# Nanobody recognition of a VapC-family PIN domain

## The two sequences and the starting interface

The target was a PIN domain ribonuclease of the VapC toxin family from a Spirochaetota bacterium, and the sequence studied may be one domain of the full protein. VapC proteins are best known as the toxin halves of bacterial toxin-antitoxin pairs.

Target sequence: MNLKYLLDTNILFEPLKATPSSSVMGQIRKKEGECGICSPVWHEILFGMQRLPSSNRKDIVRDYIERVIEPSMQILPYDNHTANIHACLRAESESIGRPLPFVGSQIAAIALVNDLILVTRNTKDFSIFKDLEVENWFLE

The binder was a nanobody of 116 residues, numbered here sequentially along the chain and not by an antibody scheme.

Starting nanobody sequence: EVQLVESGGGLVQAGGSLRLSCAASGSILFARAVGWYRQAPGKQRVVVASINLPGSTKYSNSVKGRFTISRDNAKNTVYLQMNSLKPEDTAVYYCWLRRTRSSYYWGQGTQVTVSS

The two are predicted to dock like this:
Amino acid sequence: MNLKYLLDTNILFEPLKATPSSSVMGQIRKKEGECGICSPVWHEILFGMQRLPSSNRKDIVRDYIERVIEPSMQILPYDNHTANIHACLRAESESIGRPLPFVGSQIAAIALVNDLILVTRNTKDFSIFKDLEVENWFLE
Amino acid sequence: EVQLVESGGGLVQAGGSLRLSCAASGSILFARAVGWYRQAPGKQRVVVASINLPGSTKYSNSVKGRFTISRDNAKNTVYLQMNSLKPEDTAVYYCWLRRTRSSYYWGQGTQVTVSS
Repeated sequence: MNLKYLLDTNILFEPLKATPSSSVMGQIRKKEGECGICSPVWHEILFGMQRLPSSNRKDIVRDYIERVIEPSMQILPYDNHTANIHACLRAESESIGRPLPFVGSQIAAIALVNDLILVTRNTKDFSIFKDLEVENWFLE
Repeated sequence: EVQLVESGGGLVQAGGSLRLSCAASGSILFARAVGWYRQAPGKQRVVVASINLPGSTKYSNSVKGRFTISRDNAKNTVYLQMNSLKPEDTAVYYCWLRRTRSSYYWGQGTQVTVSS
């Protein structure tokens, strides 16, 4: 649809922090409707919730995922087109001695295939991919 | 910075074929889209064909079934195979490349002239 941004896990959970970054919260609000996540990130947030012991915290996280994230975010798949690009990306990063962790490289490939800007705090890890647009919303 | 150089244009009779090439000075492997547009004298530029990163192609209605776009990522080259050429295909053909959402590059163009 009109997606422009692919958000990582840290951005998604910023609203639940004790002292959320005003910069991140402002960007999330400003970019409403233009943000998505990918299935590897969806897996990470569900795993993070499921592994919490029974508690008020777990209930808060579950409600946030079910009532805020899932209804408002398109979840982009890791499919065969992504896999084709992902293989090229990994081969390139390995050839220069800077392999990305597997999950990070999945996210990068999904951003490329879907023509999206990756939003992450960890911009240095992705800097080797000059064709990948990356933003850090923690910075003003 | 990417430079694009078109080649393969020329004069051809109606019904003939030409293959245009576009050589890029850098990798096109992750380019979001590559394509061709053309501009006839006194007219606006119109998109002819494109191919995106996943491999999906688009063609203008006037060239569907006659033109085929392809890319060779190993050679950093984009091709336009033009078959069944018509006089109305006469134009300067420009290769373009969209590296990112906002980053475009284009070449100087190659002339295609189709005589009847």

No binding was measured for any design; the structures and the effects of substitutions alike were computed by a structure prediction model.

The modelled site combined a greasy helical surface with acidic loops. On the target, Ile85, Cys88, Leu89 and Leu112 supplied the nonpolar surface, with Glu92 at its side, while Asp115, Asp131 and Glu133 supplied negative charge. In the starting nanobody, Leu29 and Phe30 of CDR1 and Leu53 of CDR2 lay against the helical residues, and Pro54 of CDR2 touched target His81. Arg32 of CDR1 and Arg98 of CDR3 formed salt bridges with target Asp115, and Arg99 of CDR3 formed one with target Asp131. Nearby in CDR3, Thr100 touched target Glu133, and Arg101 reached target Lys4, Asp115 and Ile117.

## CDR1 and the acidic loops

The first design carried Phe30Leu in CDR1 and Arg101Thr in CDR3. It came out far behind the starting nanobody in the prediction, so the starting nanobody remained the incumbent. Phe30 had covered target Ile85, Cys88, Leu89 and Glu92, and the Arg101 side chain had hydrogen-bonded to the backbone of target Asp115. The model found no dependable placement for the variant. One plausible reason is size, since both replacements were smaller and could fill less of the surface, but the two effects were not separated.

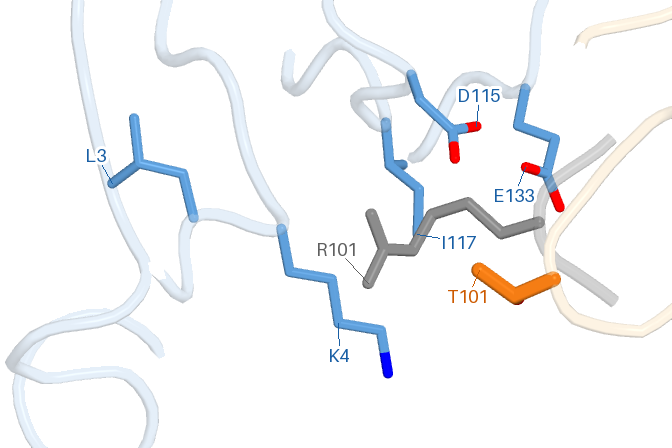
Close-up of Arg101Thr, laid onto the earlier design's pose, with the old side chain in gray, the new one in orange and target residues Lys4, Asp115, Ile117 and Glu133 among those in blue. The close-ups each come from a single predicted structure, whose polar contacts are dashed; the text follows the consensus of the predictions, so the two can differ.

The second design combined Arg32Asp in CDR1 with Arg101Leu in CDR3. It was a far poorer predicted binder than the incumbent, which again stayed in place. Arg32 had paired with target Asp115 and hydrogen-bonded to the backbone of target Asp131; Arg101 had bridged target Lys4, Asp115 and Ile117. No reliable pose emerged for the replacements. Charge probably mattered here, because Asp32 would place a negative group where the target is already acidic.

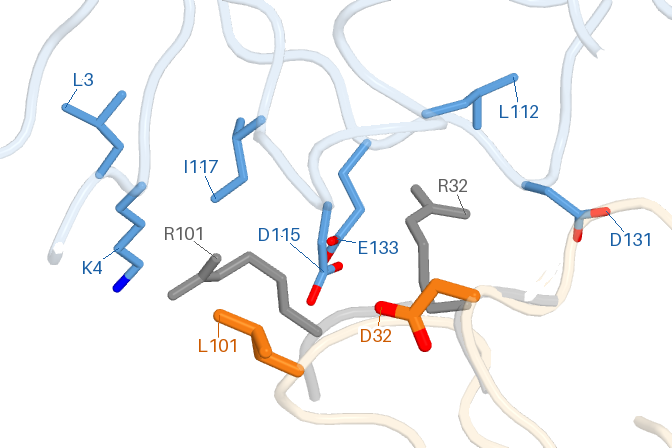
Close-up of Arg101Leu and Arg32Asp, laid onto the earlier design's pose, with target residues Lys4, Asp115, Ile117 and Asp131 among those drawn.

The third design changed two neighbours in CDR1, Leu29Met and Phe30Tyr. It came out ahead in the prediction and became the incumbent. Met29 kept the contact with target Cys88 that Leu29 had made. Tyr30 still covered target Ile85, Cys88, Leu89 and Glu92, and it added a hydrogen bond to Glu92, although the former contact with target Asp131 was absent from this model. The tyrosine hydroxyl may have helped by giving the polar Glu92 a partner while the ring stayed on the greasy surface, but Leu29Met could also have contributed.

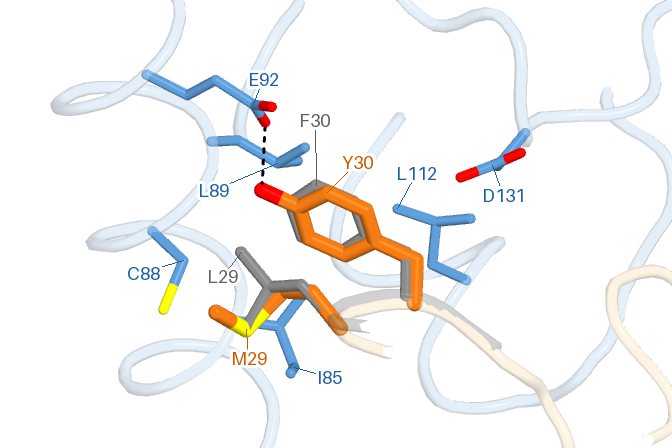
Close-up of Phe30Tyr and Leu29Met, with target residues Ile85, Cys88, Leu89 and Glu92 among those drawn.

## The CDR2 tip and its neighbours

The next design introduced Met29Arg and Ala33Glu in CDR1, Pro54Arg in CDR2 and Ser103Glu in CDR3. This combination was expected to enhance affinity, and it replaced the incumbent. At position 54, proline had rested on target His81 and Val113, with its backbone hydrogen-bonded to His81. Arginine kept all of this and added a salt bridge with target Asp79 and a hydrogen bond to target Asn114. Arg29 still touched Cys88, and neither Glu33 nor Glu103 made a steady contact. The opposite charges of Arg54 and Asp79 offer a likely reason, though the four substitutions were never tested apart.

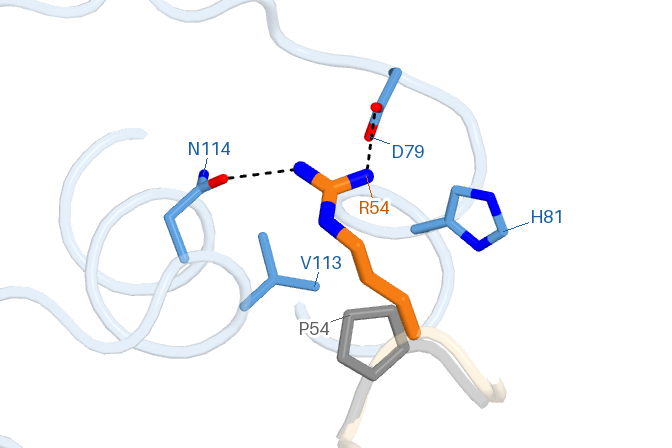
Close-up of Pro54Arg, with target residues Asp79, His81, Val113 and Asn114 drawn.

Against this new incumbent, a design brought together Tyr30Phe and Arg32Leu in CDR1, Leu53Pro in CDR2 and Arg99Gln in CDR3. A large reduction in affinity was predicted, and the incumbent was kept. Its Tyr30 by then also touched target Asp131 and hydrogen-bonded to the backbone of Leu89. Arg32 paired with target Asp115, Arg99 with Asp131, and Leu53 lay on target Leu112 and Val113. The variant's binding pose could not be assigned with confidence. The loss of two positive charges facing acidic residues may explain much of the result.

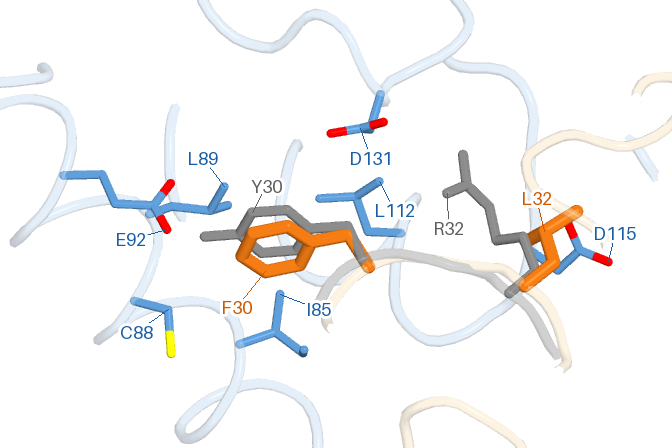
Close-up of Tyr30Phe and Arg32Leu, laid onto the earlier design's pose, with target residues Leu89, Glu92, Asp115 and Asp131 among those drawn.

Another design held Tyr30Trp, Arg32His, Arg54Tyr and Arg99Pro, spread over all three CDRs. It fell far behind in the prediction and was not carried forward. In the incumbent, the three arginines had paired with target Asp115, Asp79 and Asp131 respectively, while Tyr30 had hydrogen-bonded to Glu92. The model did not settle on a trustworthy arrangement for the new side chains. Weaker charge pairing is again a reasonable inference, since tyrosine and proline carry no positive charge and histidine is often neutral; the effect of tryptophan cannot be read separately.

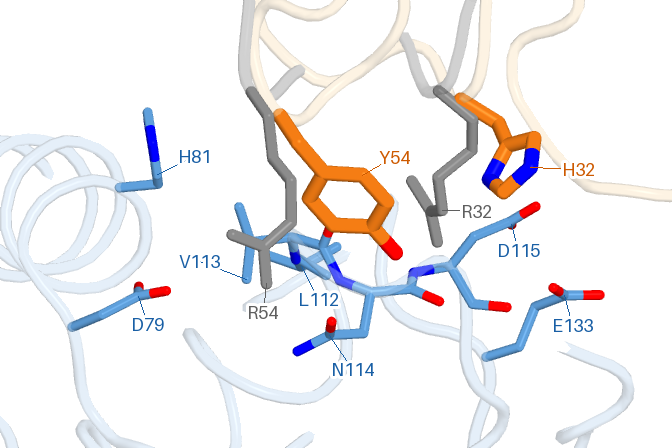
Close-up of Arg54Tyr and Arg32His, laid onto the earlier design's pose, with target residues Asp79, Asn114 and Asp115 among those drawn.

The following design carried Tyr30Phe in CDR1, Leu53Ile and Ser56Ile in CDR2, and Thr100Lys in CDR3. Its predicted affinity was essentially unchanged, and the incumbent was retained. Phe30 kept the tyrosine's packing but lost its hydrogen bonds to Glu92 and the Leu89 backbone. Ile53 held target Leu112 and Val113 and also reached Ile85. Lys100 hydrogen-bonded to the backbone of target Lys130 and touched Asp131 and Glu133, while position 56 stayed clear of the target. Gains at positions 53 and 100 may have offset the lost hydroxyl, but small effects could equally have cancelled in another way.

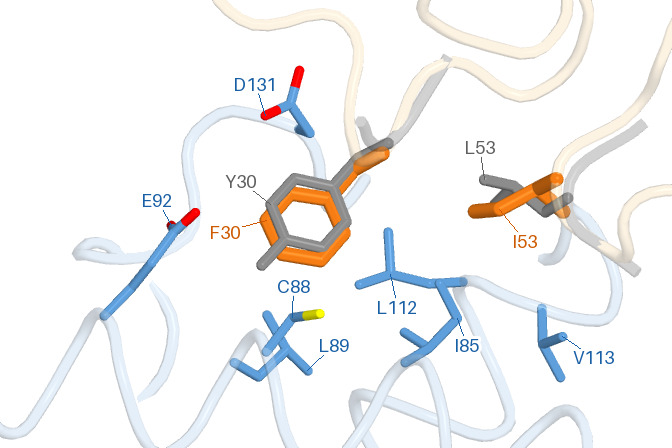
Close-up of Tyr30Phe and Leu53Ile, with target residues Ile85, Leu112, Val113 and Glu92 among those drawn.

## The CDR3 arginines and threonine

A further design combined Arg29Gly, Leu53Asp, Arg98Lys and Arg101Ile. It was a much poorer predicted binder, and the incumbent stood. Leu53 had covered target Leu112 and Val113, Arg98 had paired with Asp115, and Arg101 had touched target Lys4 and Ile117 while hydrogen-bonding to the Asp115 backbone. No pose could be relied on for the variant. Asp53 is a likely contributor, because it would set a charged group against a nonpolar patch, but Arg101Ile was present as well.

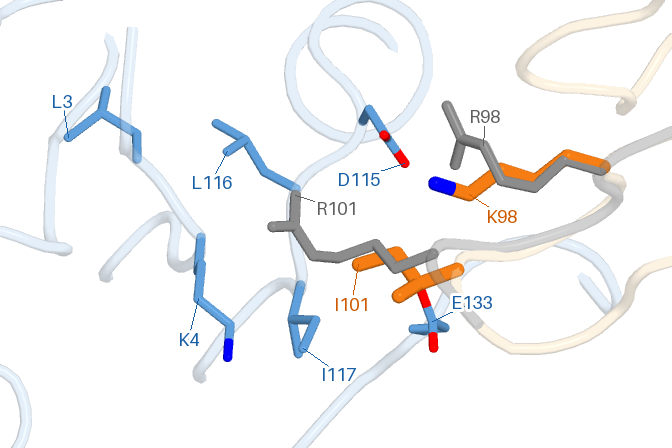
Close-up of Arg101Ile and Arg98Lys, laid onto the earlier design's pose, with target residues Lys4, Asp115, Ile117 and Glu133 among those drawn.

One design contained Tyr30His, Leu53Met, Arg54Phe and Arg101His. Affinity was expected to be greatly reduced, leaving the incumbent unchanged. Arg54 had formed its salt bridge with target Asp79 and a hydrogen bond to Asn114, and Arg101 had spanned target Lys4, Ile117 and the Asp115 backbone. The variant's contacts could not be modelled with confidence. Phenylalanine cannot pair with the charge of Asp79, which may account for part of the loss; the share due to each substitution is unknown.

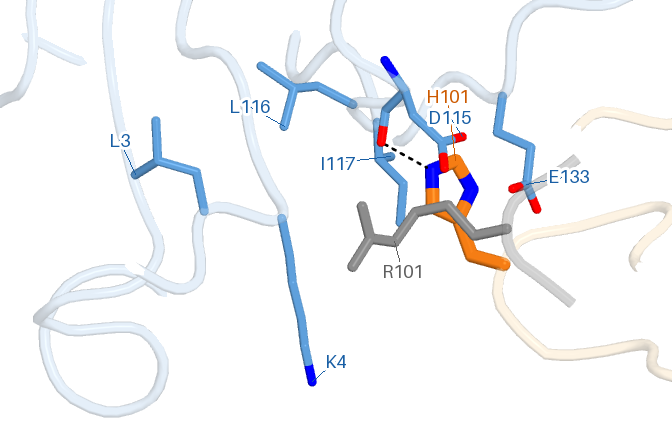
Close-up of Arg101His, with target residues Lys4, Asp115, Ile117 and Glu133 among those drawn.

The substitutions Tyr30Phe, Ser56Ile, Thr100Leu and Ser102Thr made up another design. It came out far behind in the prediction, and the incumbent was kept. Tyr30Phe and Ser56Ile had both appeared in the earlier design with unchanged predicted affinity, so suspicion falls on Thr100Leu or Ser102Thr. Thr100 had touched target Glu133, whereas Ser102 had made no steady contact. A nonpolar leucine may suit this acidic neighbourhood poorly, but the model gave no firm pose with which to check this.

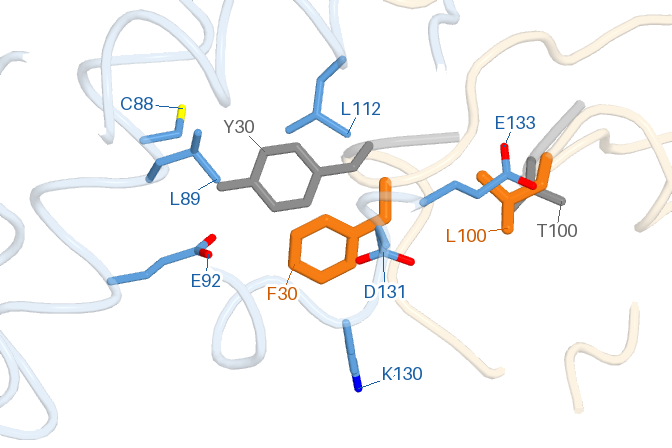
Close-up of Tyr30Phe and Thr100Leu, laid onto the earlier design's pose, with target residues Glu92, Lys130, Asp131 and Glu133 among those drawn.

## CDR1 and CDR3 around the acidic residues

The next design paired Arg32Lys in CDR1 with Arg54Thr in CDR2. It was a far poorer predicted binder than the incumbent and was set aside. Here the contacts could be compared. Lys32 kept the hydrogen bond to the Asp131 backbone and touched target Leu112 and Asp115, but its salt bridge with Asp115 was gone. Thr54 still touched His81 and Val113, yet lost the links to Asp79 and Asn114 and the backbone hydrogen bond to His81. The lost charge pairs probably drove the decline, in proportions that cannot be assigned.

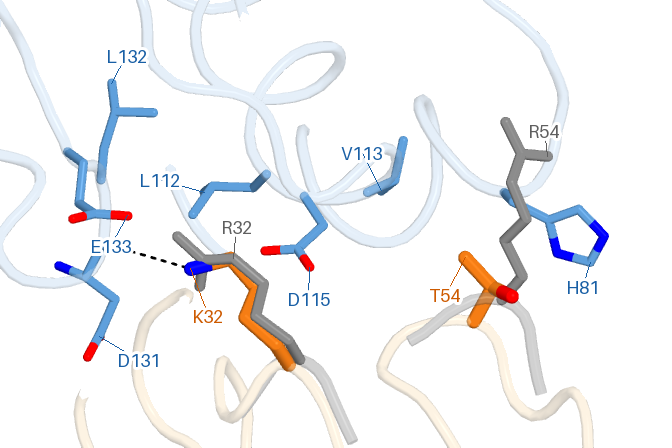
Close-up of Arg32Lys and Arg54Thr, with target residues His81, Val113, Asp115 and Asp131 among those drawn.

A design with Tyr30Val in CDR1 and Arg101Lys in CDR3 came next. The prediction placed it far behind, and the incumbent remained. Val30 touched only target Asp131, having left the helical surface and both hydrogen-bonding partners of Tyr30. Lys101 kept its backbone hydrogen bond to target Glu133 and touched that residue, but lost Lys4, Ile117 and the Asp115 backbone. Arg32 gained a salt bridge with Glu133, which did not compensate. Valine's small, non-aromatic side chain may have covered too little of the surface.

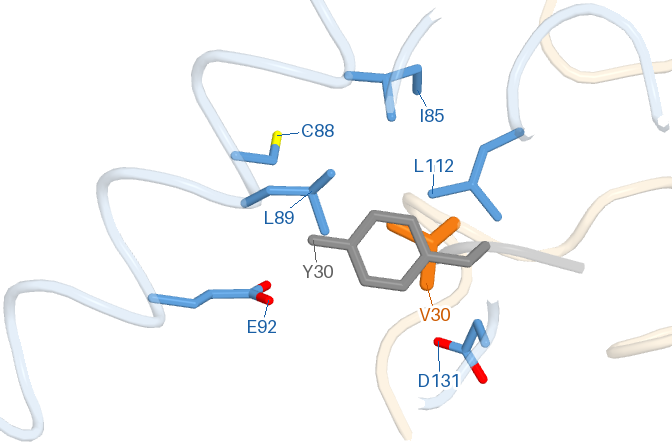
Close-up of Tyr30Val, with target residues Ile85, Cys88, Leu89, Glu92 and Asp131 among those drawn.

In the design that followed, the substitutions were Tyr30Asn, Arg54Gln, Arg99Lys and Arg101Tyr. Affinity was again expected to fall sharply, and the incumbent was not displaced. Tyr30 had covered the helical surface, Arg54 had paired with target Asp79, and Arg99 had joined target Asp131 to the Lys130 backbone. The variant yielded no dependable pose. Asparagine has no aromatic ring to lay on the nonpolar surface, which may be one cause among several.

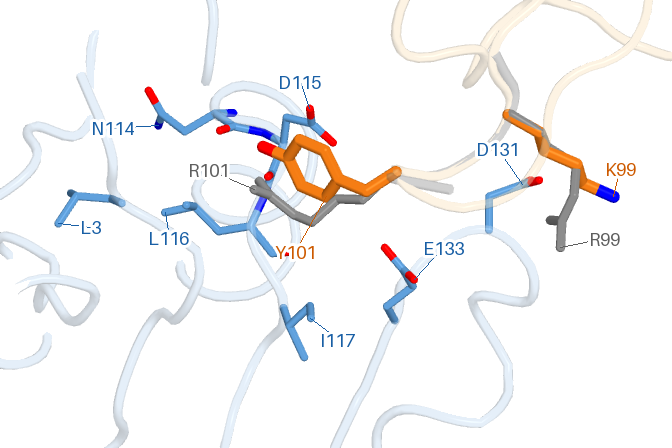
Close-up of Arg101Tyr and Arg99Lys, laid onto the earlier design's pose, with target residues Asp115, Ile117, Asp131 and Glu133 among those drawn.

Tyr30Phe was then combined with three CDR3 substitutions, Arg98Ala, Thr100Ser and Arg101Glu. The result was a much poorer predicted binder, and the incumbent was carried on. Arg98 had paired with target Asp115, and Arg101 had hydrogen-bonded to that residue's backbone beside Glu133. How the variant would sit on the target remained unclear in the model. Repulsion is a plausible cause, as Glu101 would bring negative charge towards acidic residues, while Arg98Ala removed a positive one.

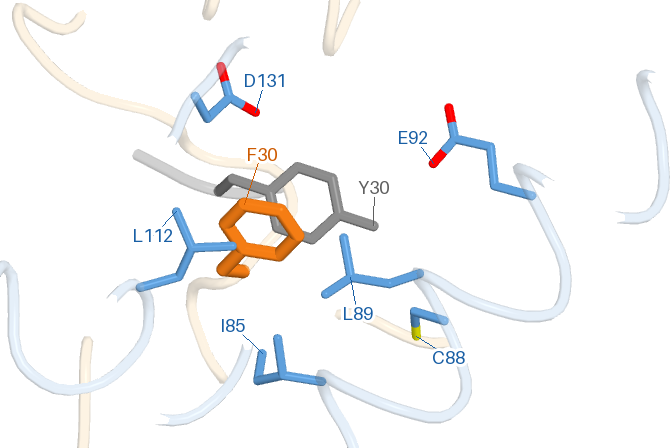
Close-up of Tyr30Phe, with target residues Ile85, Cys88, Leu89 and Glu92 among those drawn.

## CDR2 beside the helical surface

Tyr30Phe, Arg54Pro, Ser56Ile and Glu103Asp formed the next design. It fell far behind in the prediction, and the incumbent was unchanged. Phe30 kept target Ile85, Cys88, Leu89 and Asp131 but lost Glu92. Pro54 retained only His81 and Val113, and positions 56 and 103 made no steady contact. Because Tyr30Phe and Ser56Ile had been tolerated together before, the loss of Arg54's charge pairing with target Asp79 is the likelier explanation, though Glu103Asp was not isolated.

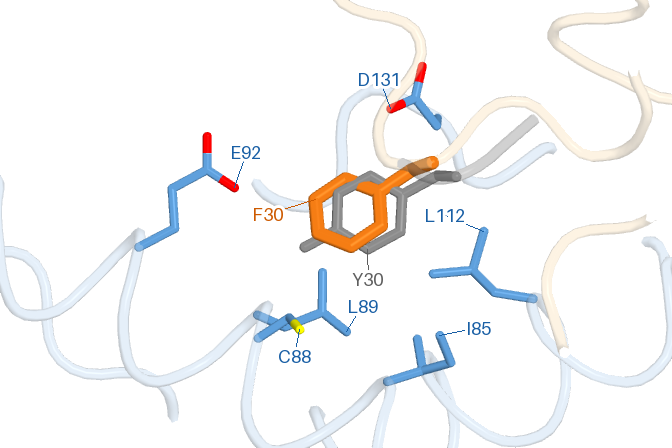
Close-up of Tyr30Phe, with target residues Ile85, Cys88, Leu89, Glu92 and Asp131 among those drawn.

The subsequent design brought together Tyr30Thr, Arg32His, Arg54Ser and Arg98Asn. A severe loss of affinity was predicted, so the incumbent was retained. Arg32 and Arg98 had both paired with target Asp115, and Arg54 with Asp79. The model offered no convincing pose for their replacements. The outcome fits a site that favors positive charge, although Tyr30Thr also removed the aromatic ring.

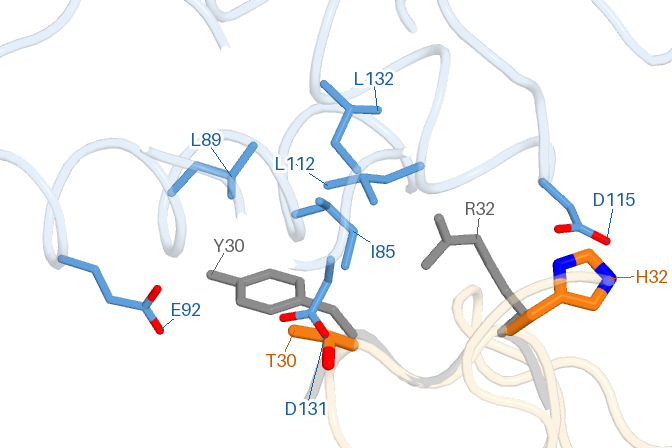
Close-up of Tyr30Thr and Arg32His, laid onto the earlier design's pose, with target residues Ile85, Glu92, Asp115 and Asp131 among those drawn.

Two adjacent CDR2 positions changed in the next design, Leu53Ile and Gly55Glu. It was a better predicted binder and became the incumbent. Ile53 kept target Leu112 and Val113 and added Ile85, as it had in the earlier combination. Glu55 made no steady contact. Beside them, Arg54 gained a hydrogen bond from its side chain to the Val113 backbone and lost its own backbone hydrogen bond to His81. The broader nonpolar contact of Ile53 may have helped, but the contribution of Gly55Glu is not explained by the contacts.

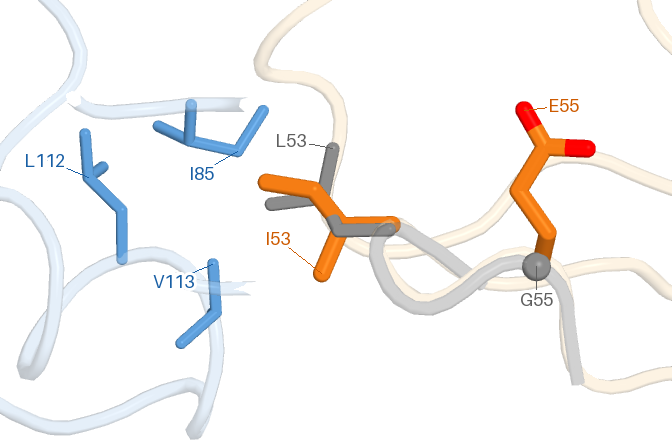
Close-up of Leu53Ile and Gly55Glu, with target residues Ile85, Leu112 and Val113 drawn.

This last incumbent was the best design overall, and it came out far ahead of the starting nanobody in the prediction. It differed from the start by Leu29Arg, Phe30Tyr, Ala33Glu, Leu53Ile, Pro54Arg, Gly55Glu and Ser103Glu.

Sequence of the best design: EVQLVESGGGLVQAGGSLRLSCAASGSIRYAREVGWYRQAPGKQRVVVASINIRESTKYSNSVKGRFTISRDNAKNTVYLQMNSLKPEDTAVYYCWLRRTRSEYYWGQGTQVTVSS

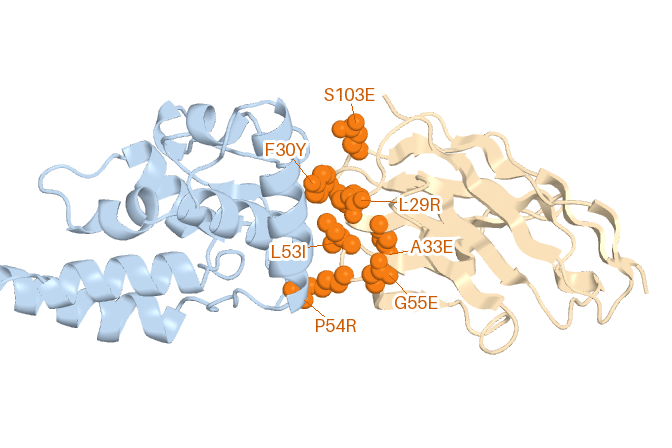
The whole final complex, with the target in pale blue, the binder in pale orange and the side chains that differ from the start as orange spheres.

## What this target wants from a binder

The predictions favored an aromatic residue at binder position 30, lying on target Ile85, Cys88 and Leu89 beside Glu92. Tyrosine served best, and phenylalanine was tolerated in one combination. Leucine, valine, asparagine, threonine, histidine and tryptophan appeared only in designs that fell far behind, always with other substitutions.

Arginine was favored at positions 32, 98 and 99, where it met target Asp115 and Asp131, and at position 54, where it met Asp79 and Asn114. Lysine did not rescue position 32, 98 or 99 in the combinations modelled, so positive charge alone may not suffice. Arg101 also appeared important: every design that replaced it fell far behind, including the one with lysine. None of these arginine replacements was tested alone, so their individual costs remain uncertain.

At position 53, a nonpolar side chain suited target Leu112 and Val113, and isoleucine also reached Ile85. Aspartate, proline and methionine there occurred only in poorer predicted binders. Position 100, near Glu133, accepted threonine and, in one combination, lysine; leucine and serine appeared only in designs that lost.

The predictions therefore favor keeping the arginines that face the acidic loops, an aromatic ring on the helical surface and a compact nonpolar residue beside it. They advise against acidic side chains at positions 32, 53 and 101. The glutamates at positions 33, 55 and 103 came with improved designs but made no steady contact, so their value remains open.